# Nanobody variants against a DUF6455 domain-containing protein

The target was a DUF6455 domain-containing protein from Alphaproteobacteria.

Target sequence: MTEHRINAEHAALFDRMGQALGLDLEEEAIAGRMPFDEIADSVLRCKTCGTPQACKRWLDRIEGSAEVASATPNYCRNKELLSELLEMQR

Starting nanobody, numbered sequentially along the chain: EVQLVESGGGVVQPGGSLRLSCAASGFLSDNDLLYWYRQAAGIERELIAVIAFGRFILYVDSVKGRFTISRDNSENTMYLQMNSLRAEDTGLYYCAKADGSEKPDSRGGWGRPDVWGQGTLVTVSS

Co-folded model of the target and the binder:
Amino acid sequence: MTEHRINAEHAALFDRMGQALGLDLEEEAIAGRMPFDEIADSVLRCKTCGTPQACKRWLDRIEGSAEVASATPNYCRNKELLSELLEMQR
Amino acid sequence: EVQLVESGGGVVQPGGSLRLSCAASGFLSDNDLLYWYRQAAGIERELIAVIAFGRFILYVDSVKGRFTISRDNSENTMYLQMNSLRAEDTGLYYCAKADGSEKPDSRGGWGRPDVWGQGTLVTVSS
Repeated sequence: MTEHRINAEHAALFDRMGQALGLDLEEEAIAGRMPFDEIADSVLRCKTCGTPQACKRWLDRIEGSAEVASATPNYCRNKELLSELLEMQR
Repeated sequence: EVQLVESGGGVVQPGGSLRLSCAASGFLSDNDLLYWYRQAAGIERELIAVIAFGRFILYVDSVKGRFTISRDNSENTMYLQMNSLRAEDTGLYYCAKADGSEKPDSRGGWGRPDVWGQGTLVTVSS
């Protein structure tokens, strides 16, 4: 396990969190609703999270269900961004 | 230090297709940022596509729907598939890489490549 894998791991968690809310973050980026600088900032915010294992367990549960979550867990450092993206999608 | 070499450039008619390759001398990490840039004569290099962290793919508007960036981890190679080529796509095409383990600069971007290829020329003319 090396330091340079940490960005990729958190990018994956961020993307999975979006999917759990019914967002396609790759499409949000392509459409320009999430510019490149916001992607970089989101990964950095996710790296400051102290509970990645809780995040993974939460995501595993949601992905194993037939439903879309209405909100992130309280601890998600990207909660505000993801809420904004959901509002713009509507 | 990873070295990048582009290939696949050439002369093609408008509406044609080309596939560019970017071969790396070493492993291309998912923690890296991988880019395609192009440069027309007399103009600054412009970013056209990015794979960020092996997951997020971004294109500039002028190539969306026509170009596809991809990578093959088993060959340490990145590709740019260019379809529906136009005369304005003519230029020198570069691949580039940045180490994503560094913090973004004060301008908030991770888009400062530190390794560049030599470029491969694409000419679209009838």

However reasonable they look, the structures and binding effects described here were all computed, not measured.

## Design 1: W110G

The swap W110G, in the binder's CDR3, weakened the modelled interaction. Trp110 had rested against the target's Phe36 and Ala40, and with glycine there the nanobody could not be placed reliably. Removing the indole probably cost a broad hydrophobic contact and may also have loosened the loop.

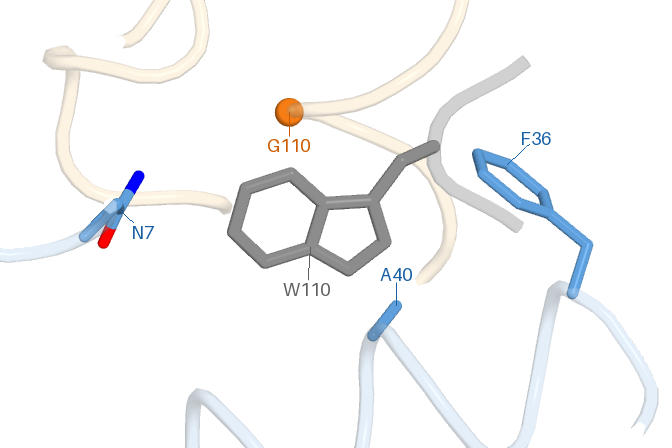
W110G overlaid on the parent's pose, with the old residue in gray, the new one in orange, and target Asn7, Phe36 and Ala40 in blue. Here and below, any dashes link polar atoms that lie close in one sampled model; the text counts only contacts that most of the models share.

## Design 2: W110N

With W110N at the same position, the modelled interaction was also weaker than in the starting sequence. No dependable binding geometry emerged. Asparagine is less flexible than glycine, but its small polar amide presumably could not cover target Phe36 and Ala40 as the indole had.

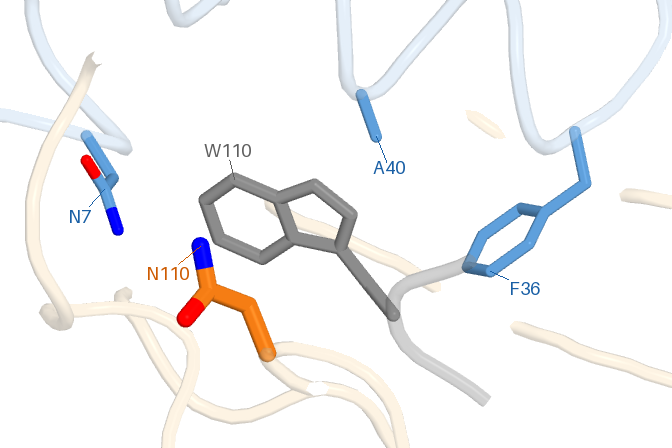
W110N superimposed on the parent's pose, near target Asn7, Phe36 and Ala40.

## Design 3: D30Y

D30Y put an aromatic ring into CDR1, and the modelled interaction lost strength. The binder's Asp30 had only grazed target Ala8, yet the tyrosine variant had no well-defined placement. So faint an original contact does not explain the loss.

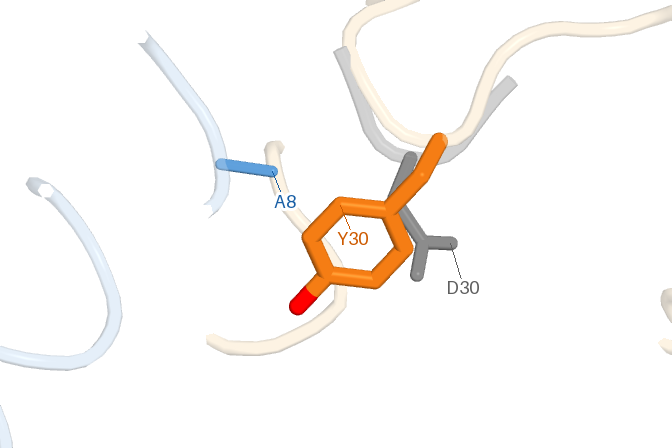
D30Y laid onto the parent's pose beside target Ala8.

## Design 4: N31Y

One residue further along CDR1, N31Y gave a weaker modelled interaction. The binder's Asn31 had hydrogen-bonded to the target backbone at His4, Asn7 and Ala8 while lying against His4, Arg5 and Asn7. With tyrosine, the arrangement of the complex became uncertain. A compact amide can reach main-chain groups that a bulky phenol probably could not.

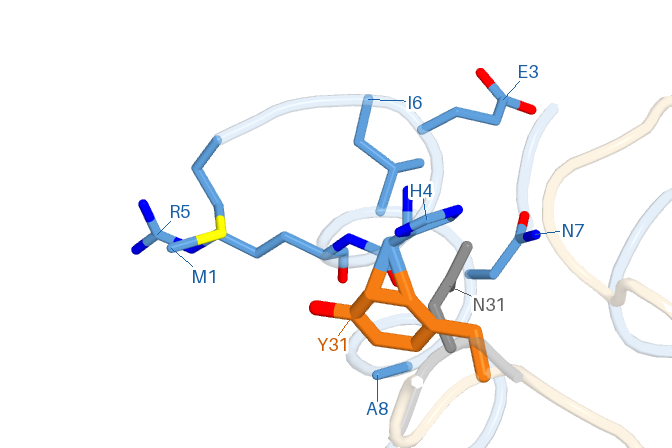
N31Y alongside the target's N-terminal stretch, including His4, Arg5, Asn7 and Ala8.

## Design 5: A52I

A52I, in CDR2, made the modelled interaction much stronger. Alanine had scarcely reached target Phe36, whereas isoleucine packed against Phe36, Ile39 and Ala40. The branched side chain appeared to fill spare room over the hydrophobic face of that helix.

Elsewhere, the binder's Asn31 added hydrogen bonds to the backbone of target Glu3 and Ile6, and binder Leu47 met target Phe36. This design became the parent sequence.

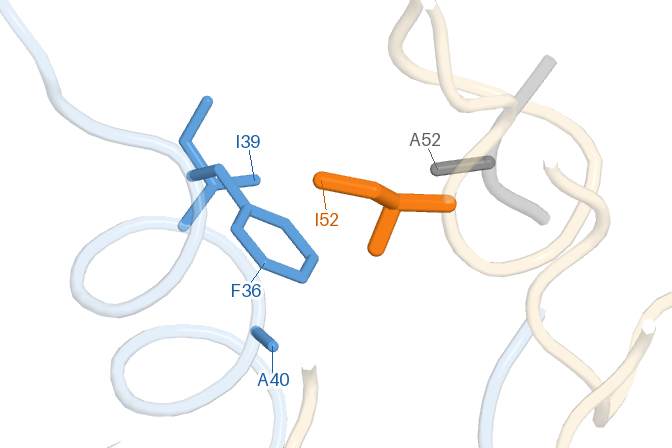
A52I with target Phe36, Ile39 and Ala40.

## Design 6: W110G

Repeated on the Ile52 background, W110G left the modelled interaction weaker. In this parent sequence, Trp110 contacted target Phe36, Asp37, Ala40 and Leu44 and hydrogen-bonded to Asp41. Glycine kept only a glancing touch on Asp37. The binder's Phe53 picked up target Leu44, but that evidently did not make up for the missing indole.

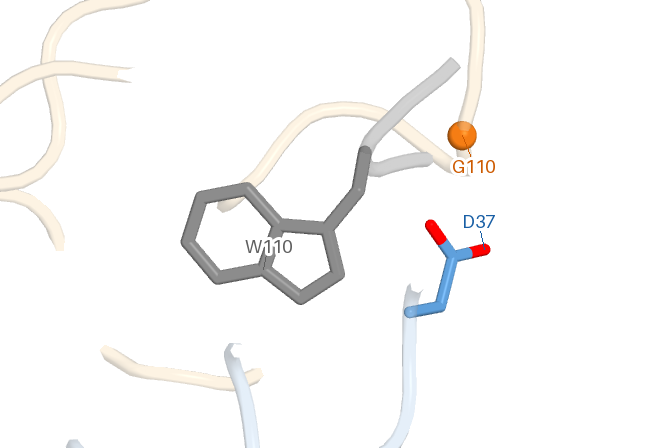
W110G near target Asp37, with the parent binder overlaid on the variant's pose.

## Design 7: F53Y

Adding a hydroxyl in CDR2 through F53Y reduced the strength of the modelled interaction. Both rings lay against target Asn7, Ala40 and Val43, so the differences showed up elsewhere: binder Asn31 lost its hydrogen bond to the target's Glu3 backbone, and binder Phe56 left target Leu25. The hydroxyl gained no hydrogen bond to the target and may have nudged its neighbours out of position.

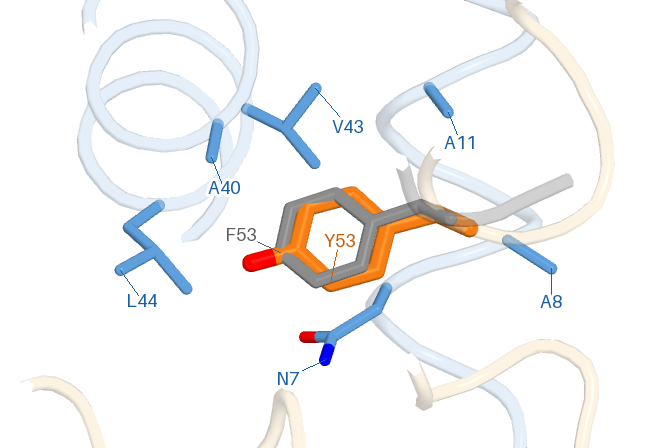
F53Y among target residues including Asn7, Ala40 and Val43.

## Design 8: I52F

After I52F in CDR2, the modelled interaction was far weaker. Isoleucine had fitted against target Phe36, Ile39 and Ala40, but phenylalanine yielded no trustworthy complex. Since both are hydrophobic, the likely problem was shape, with a rigid ring too large for the space that isoleucine filled.

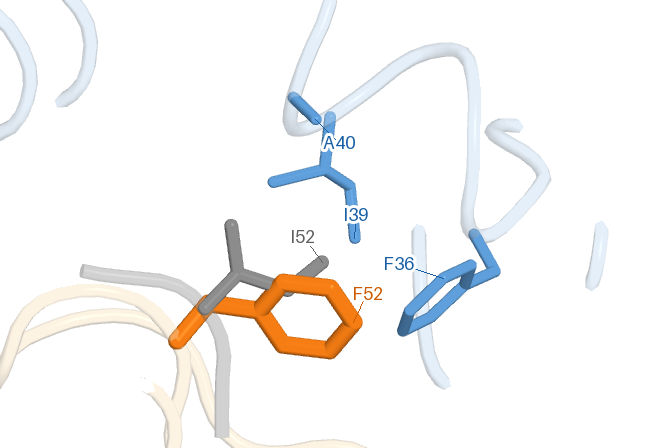
I52F facing target Phe36, Ile39 and Ala40.

## Design 9: F53S

The CDR2 swap F53S sharply weakened the modelled interaction. The phenyl ring had spanned target Asn7, Ala40 and Val43, linking two helical segments, and without it the binder's position was unresolved. Serine was probably too short and too polar to bridge that surface.

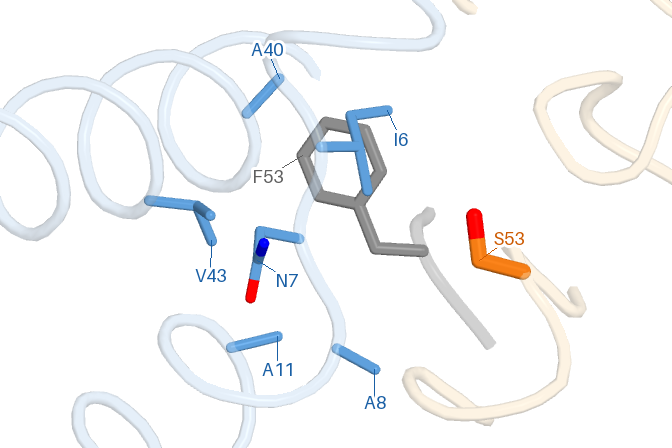
F53S with surrounding target residues, including Asn7, Ala11, Ala40 and Val43.

## Design 10: I52Y

I52Y placed a phenol in CDR2 and made the modelled interaction much weaker. No reliable fit replaced isoleucine's contacts with target Phe36, Ile39 and Ala40. Taken with alanine and phenylalanine, this suggested a size window at position 52, in which a methyl group was too little and an aromatic ring too much.

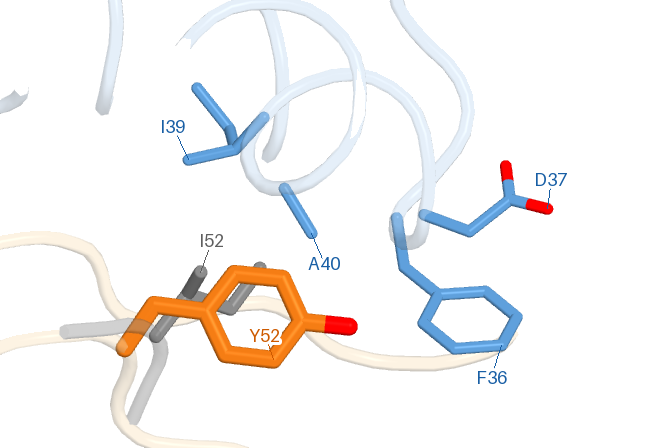
I52Y beside target Phe36, Asp37, Ile39 and Ala40.

## Design 11: F56Y

F56Y, also in CDR2, left the modelled interaction essentially unchanged. Phenylalanine had contacted target Ala11, Phe14, Asp15, Leu25, Glu26 and Ile39. Tyrosine gave up Ala11 and Phe14, retained the others and formed a hydrogen bond to Asp15. The polar gain may have roughly balanced the lost packing, and the parent sequence kept Phe56.

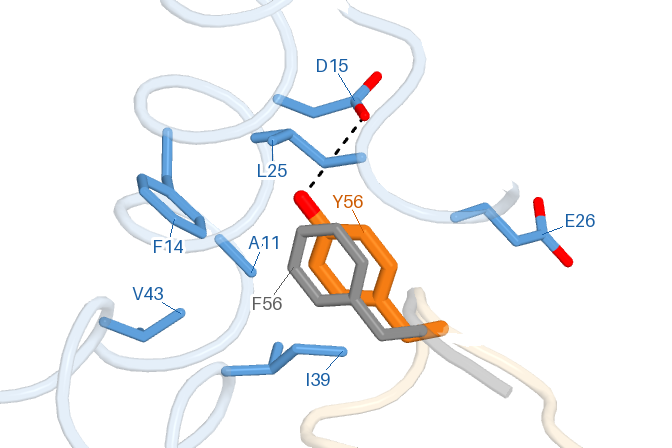
F56Y amid target residues including Ala11, Phe14, Asp15, Leu25 and Ile39.

## Design 12: K103I

With K103I in CDR3, the modelled interaction grew stronger. Lysine had formed a salt bridge with target Asp41, whereas isoleucine only brushed Asn7, Ala40 and Leu44, so the local contacts do not account for the gain.

The benefit may have come through CDR2, where binder Phe53 reached target Ala11 and binder Arg55 gained packing and a salt bridge with target Glu26. Against that, binder Asn31 lost hydrogen bonds involving target Glu3 and Asn7, and binder Leu47 left target Phe36. Ile103 joined Ile52 in the parent sequence.

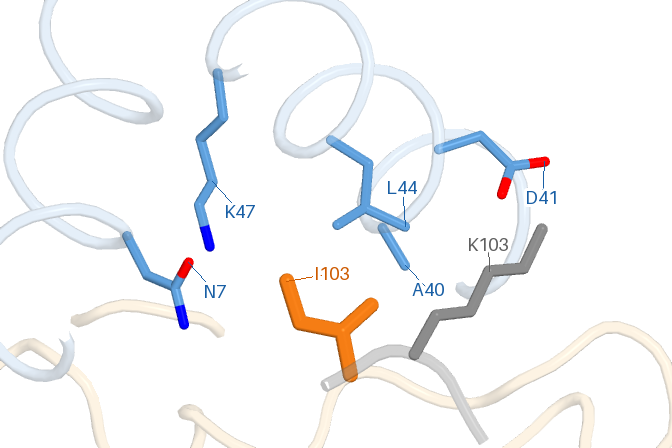
K103I with target Asn7, Ala40, Asp41, Leu44 and Lys47.

## Design 13: F53K

F53K brought a positive charge into CDR2, and the modelled interaction weakened greatly. Phe53 had been sitting against target Asn7, Ala11 and Val43, while the lysine variant found no convincing placement. Losing the ring and putting a charge on this largely nonpolar patch were both plausible costs.

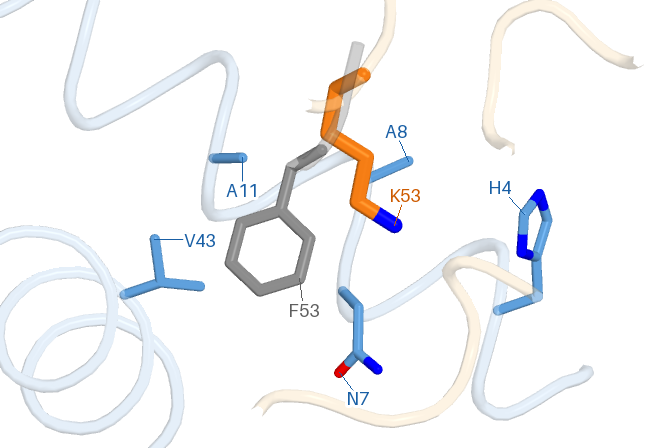
F53K near target His4, Asn7, Ala8, Ala11 and Val43.

## Design 14: G111K

The CDR3 swap G111K produced a weaker modelled interaction. Glycine had just touched target Phe36; lysine made no lasting target contact, and the binder shifted. Its Ser29 and Asn31 gained hydrogen bonds near the target's N-terminus, but Asn31 lost one to the target's Ala8 backbone. Binder Phe53 and Arg55 also lost their packing against target Ala11 and Glu26, respectively. Glycine's small size or backbone freedom may have helped seat the loop.

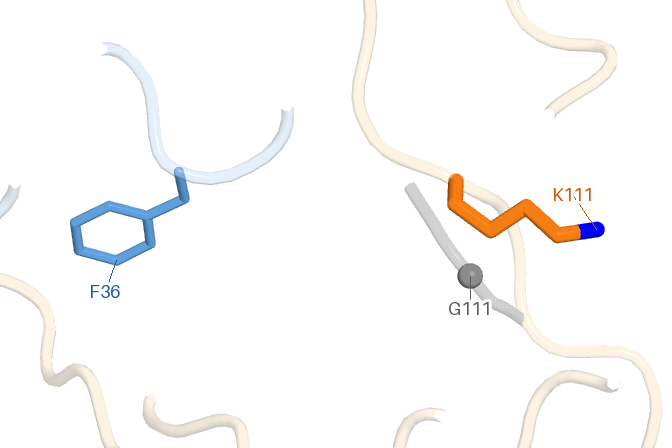
G111K next to target Phe36.

## Design 15: I103L

I103L, an exchange of isomers in CDR3, strengthened the modelled interaction. Isoleucine had lightly touched target Asn7, Ala40 and Leu44, and leucine merely skimmed Asn7, so the effect was probably indirect.

Binder Val50 gained contact with target Phe36, binder Phe53 met target Ala8, and binder Ile57 formed a main-chain hydrogen bond with target Ile30. Meanwhile, binder Asn31 lost its packing with target His4 and its hydrogen bonds to the Asn7 and Ala8 backbone. Moving the side-chain branch may have let CDR2 settle better at some expense to CDR1. Leu103 was carried forward.

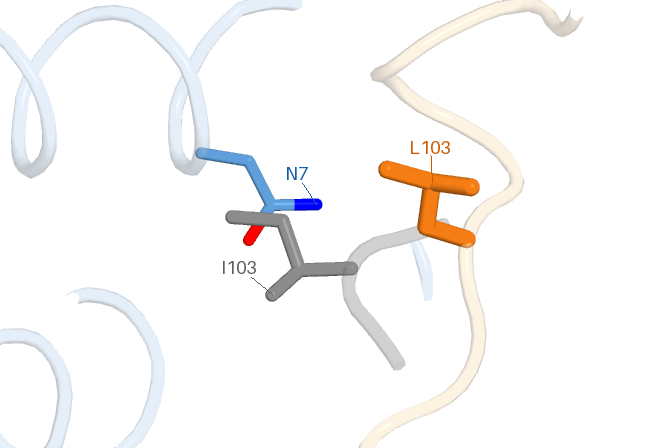
I103L near target Asn7, with the parent binder superimposed on the variant's pose.

## Design 16: L33Q

With L33Q in CDR1, the modelled interaction became far weaker. Leucine had leaned on target Phe36, but glutamine held no stable contact, presumably because its amide suited that ring poorly. In CDR3, Asp105 lost its salt bridge to target Lys47, and Arg107 lost packing with target Asp37 and Asp41. Contacts regained by the binder's Asn31 and Phe53 did not compensate.

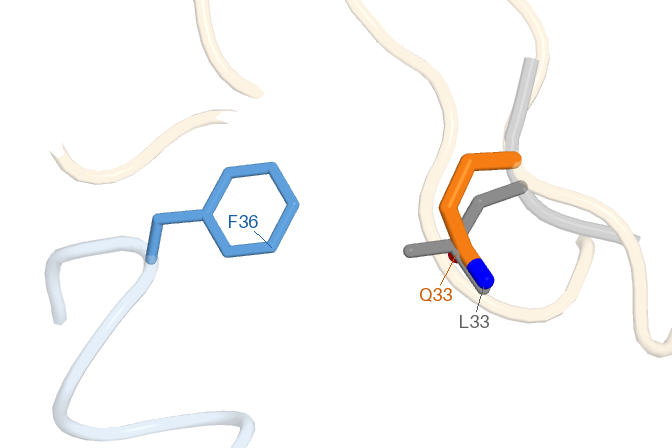
L33Q beside target Phe36.

## Design 17: R55S

Shortening a CDR2 side chain with R55S weakened the modelled interaction severely. Arginine had lain along target Ala12, Asp15 and Glu26, forming salt bridges with both acids, whereas serine hardly reached Glu26. Binder Phe56 and Leu58 also lost target Ala29 and Pro35, respectively, and the main-chain bond to target Ile30 disappeared. Arginine's reach and charge probably anchored this whole stretch.

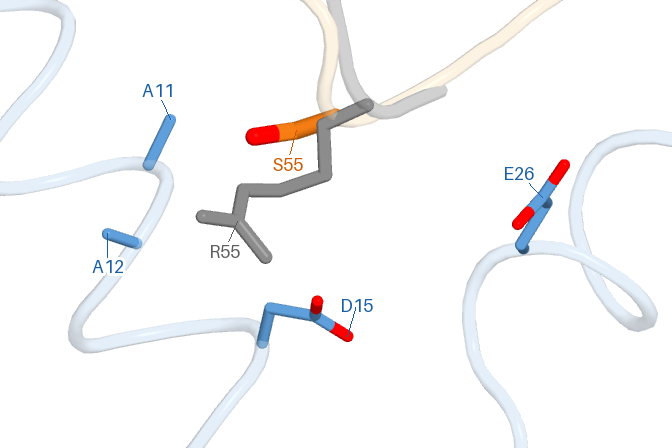
R55S with target Ala11, Ala12, Asp15 and Glu26.

## Design 18: S101T

S101T added a methyl group in CDR3, and the modelled interaction came out weaker. Serine had packed against target His4, while threonine only grazed His4 and Asn7. The binder's Asn31, Phe53 and Tyr59 gained contacts, but the CDR2 contacts that had arrived with Leu103 were lost, including the main-chain bond to target Ile30. The extra branch may have disturbed that seating, and Ser101 stayed.

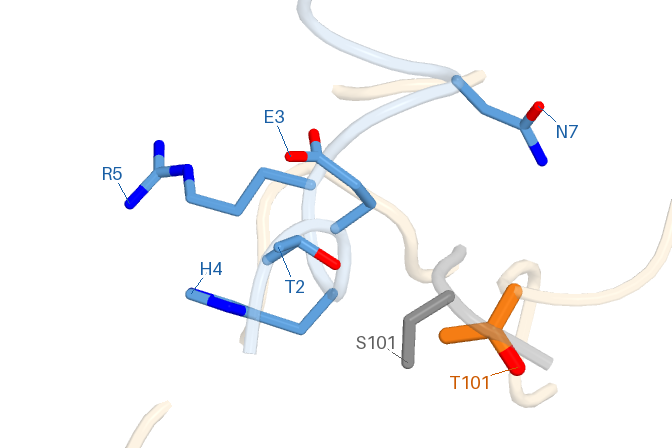
S101T near the target's N-terminal residues, including His4 and Asn7.

## The final sequence and what the predictions favor

Design 15 ranked best overall. It differed from the start by A52I and K103L, and its modelled interaction was far stronger, with a confidently predicted interface.

Final sequence: EVQLVESGGGVVQPGGSLRLSCAASGFLSDNDLLYWYRQAAGIERELIAVIIFGRFILYVDSVKGRFTISRDNSENTMYLQMNSLRAEDTGLYYCAKADGSELPDSRGGWGRPDVWGQGTLVTVSS

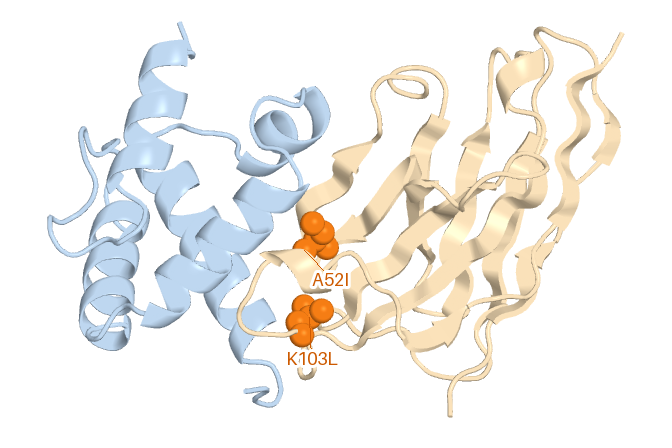
The whole final complex, with the target in pale blue, the binder in pale orange and the changed side chains, Ile52 and Leu103, as orange spheres.

The predictions favored a fitted hydrophobic cover for the target helix bearing Phe36, Ile39 and Ala40, supplied by the binder's Leu33, Val50, Ile52, Leu58 and Trp110. Among the residues compared, that meant nonpolar leucine at 33, a medium aliphatic side chain at 52 and the large indole at 110. Position 53 did best with phenylalanine, while 56 accepted either phenylalanine or tyrosine.

Around this core, the models favored complementary charges, notably binder Arg55 against target Asp15 and Glu26. Binder Asp105 and Arg107 paired with target Lys47 and Asp41, respectively, though neither was varied. A salt bridge was not always preferred, since leucine at 103 outranked both isoleucine and lysine despite making little contact.

The predictions argued against aromatic rings at binder positions 30, 31 and 52, more polar replacements at 33 and 53, short side chains at 55 and 110, and extra bulk at Ser101 or Gly111.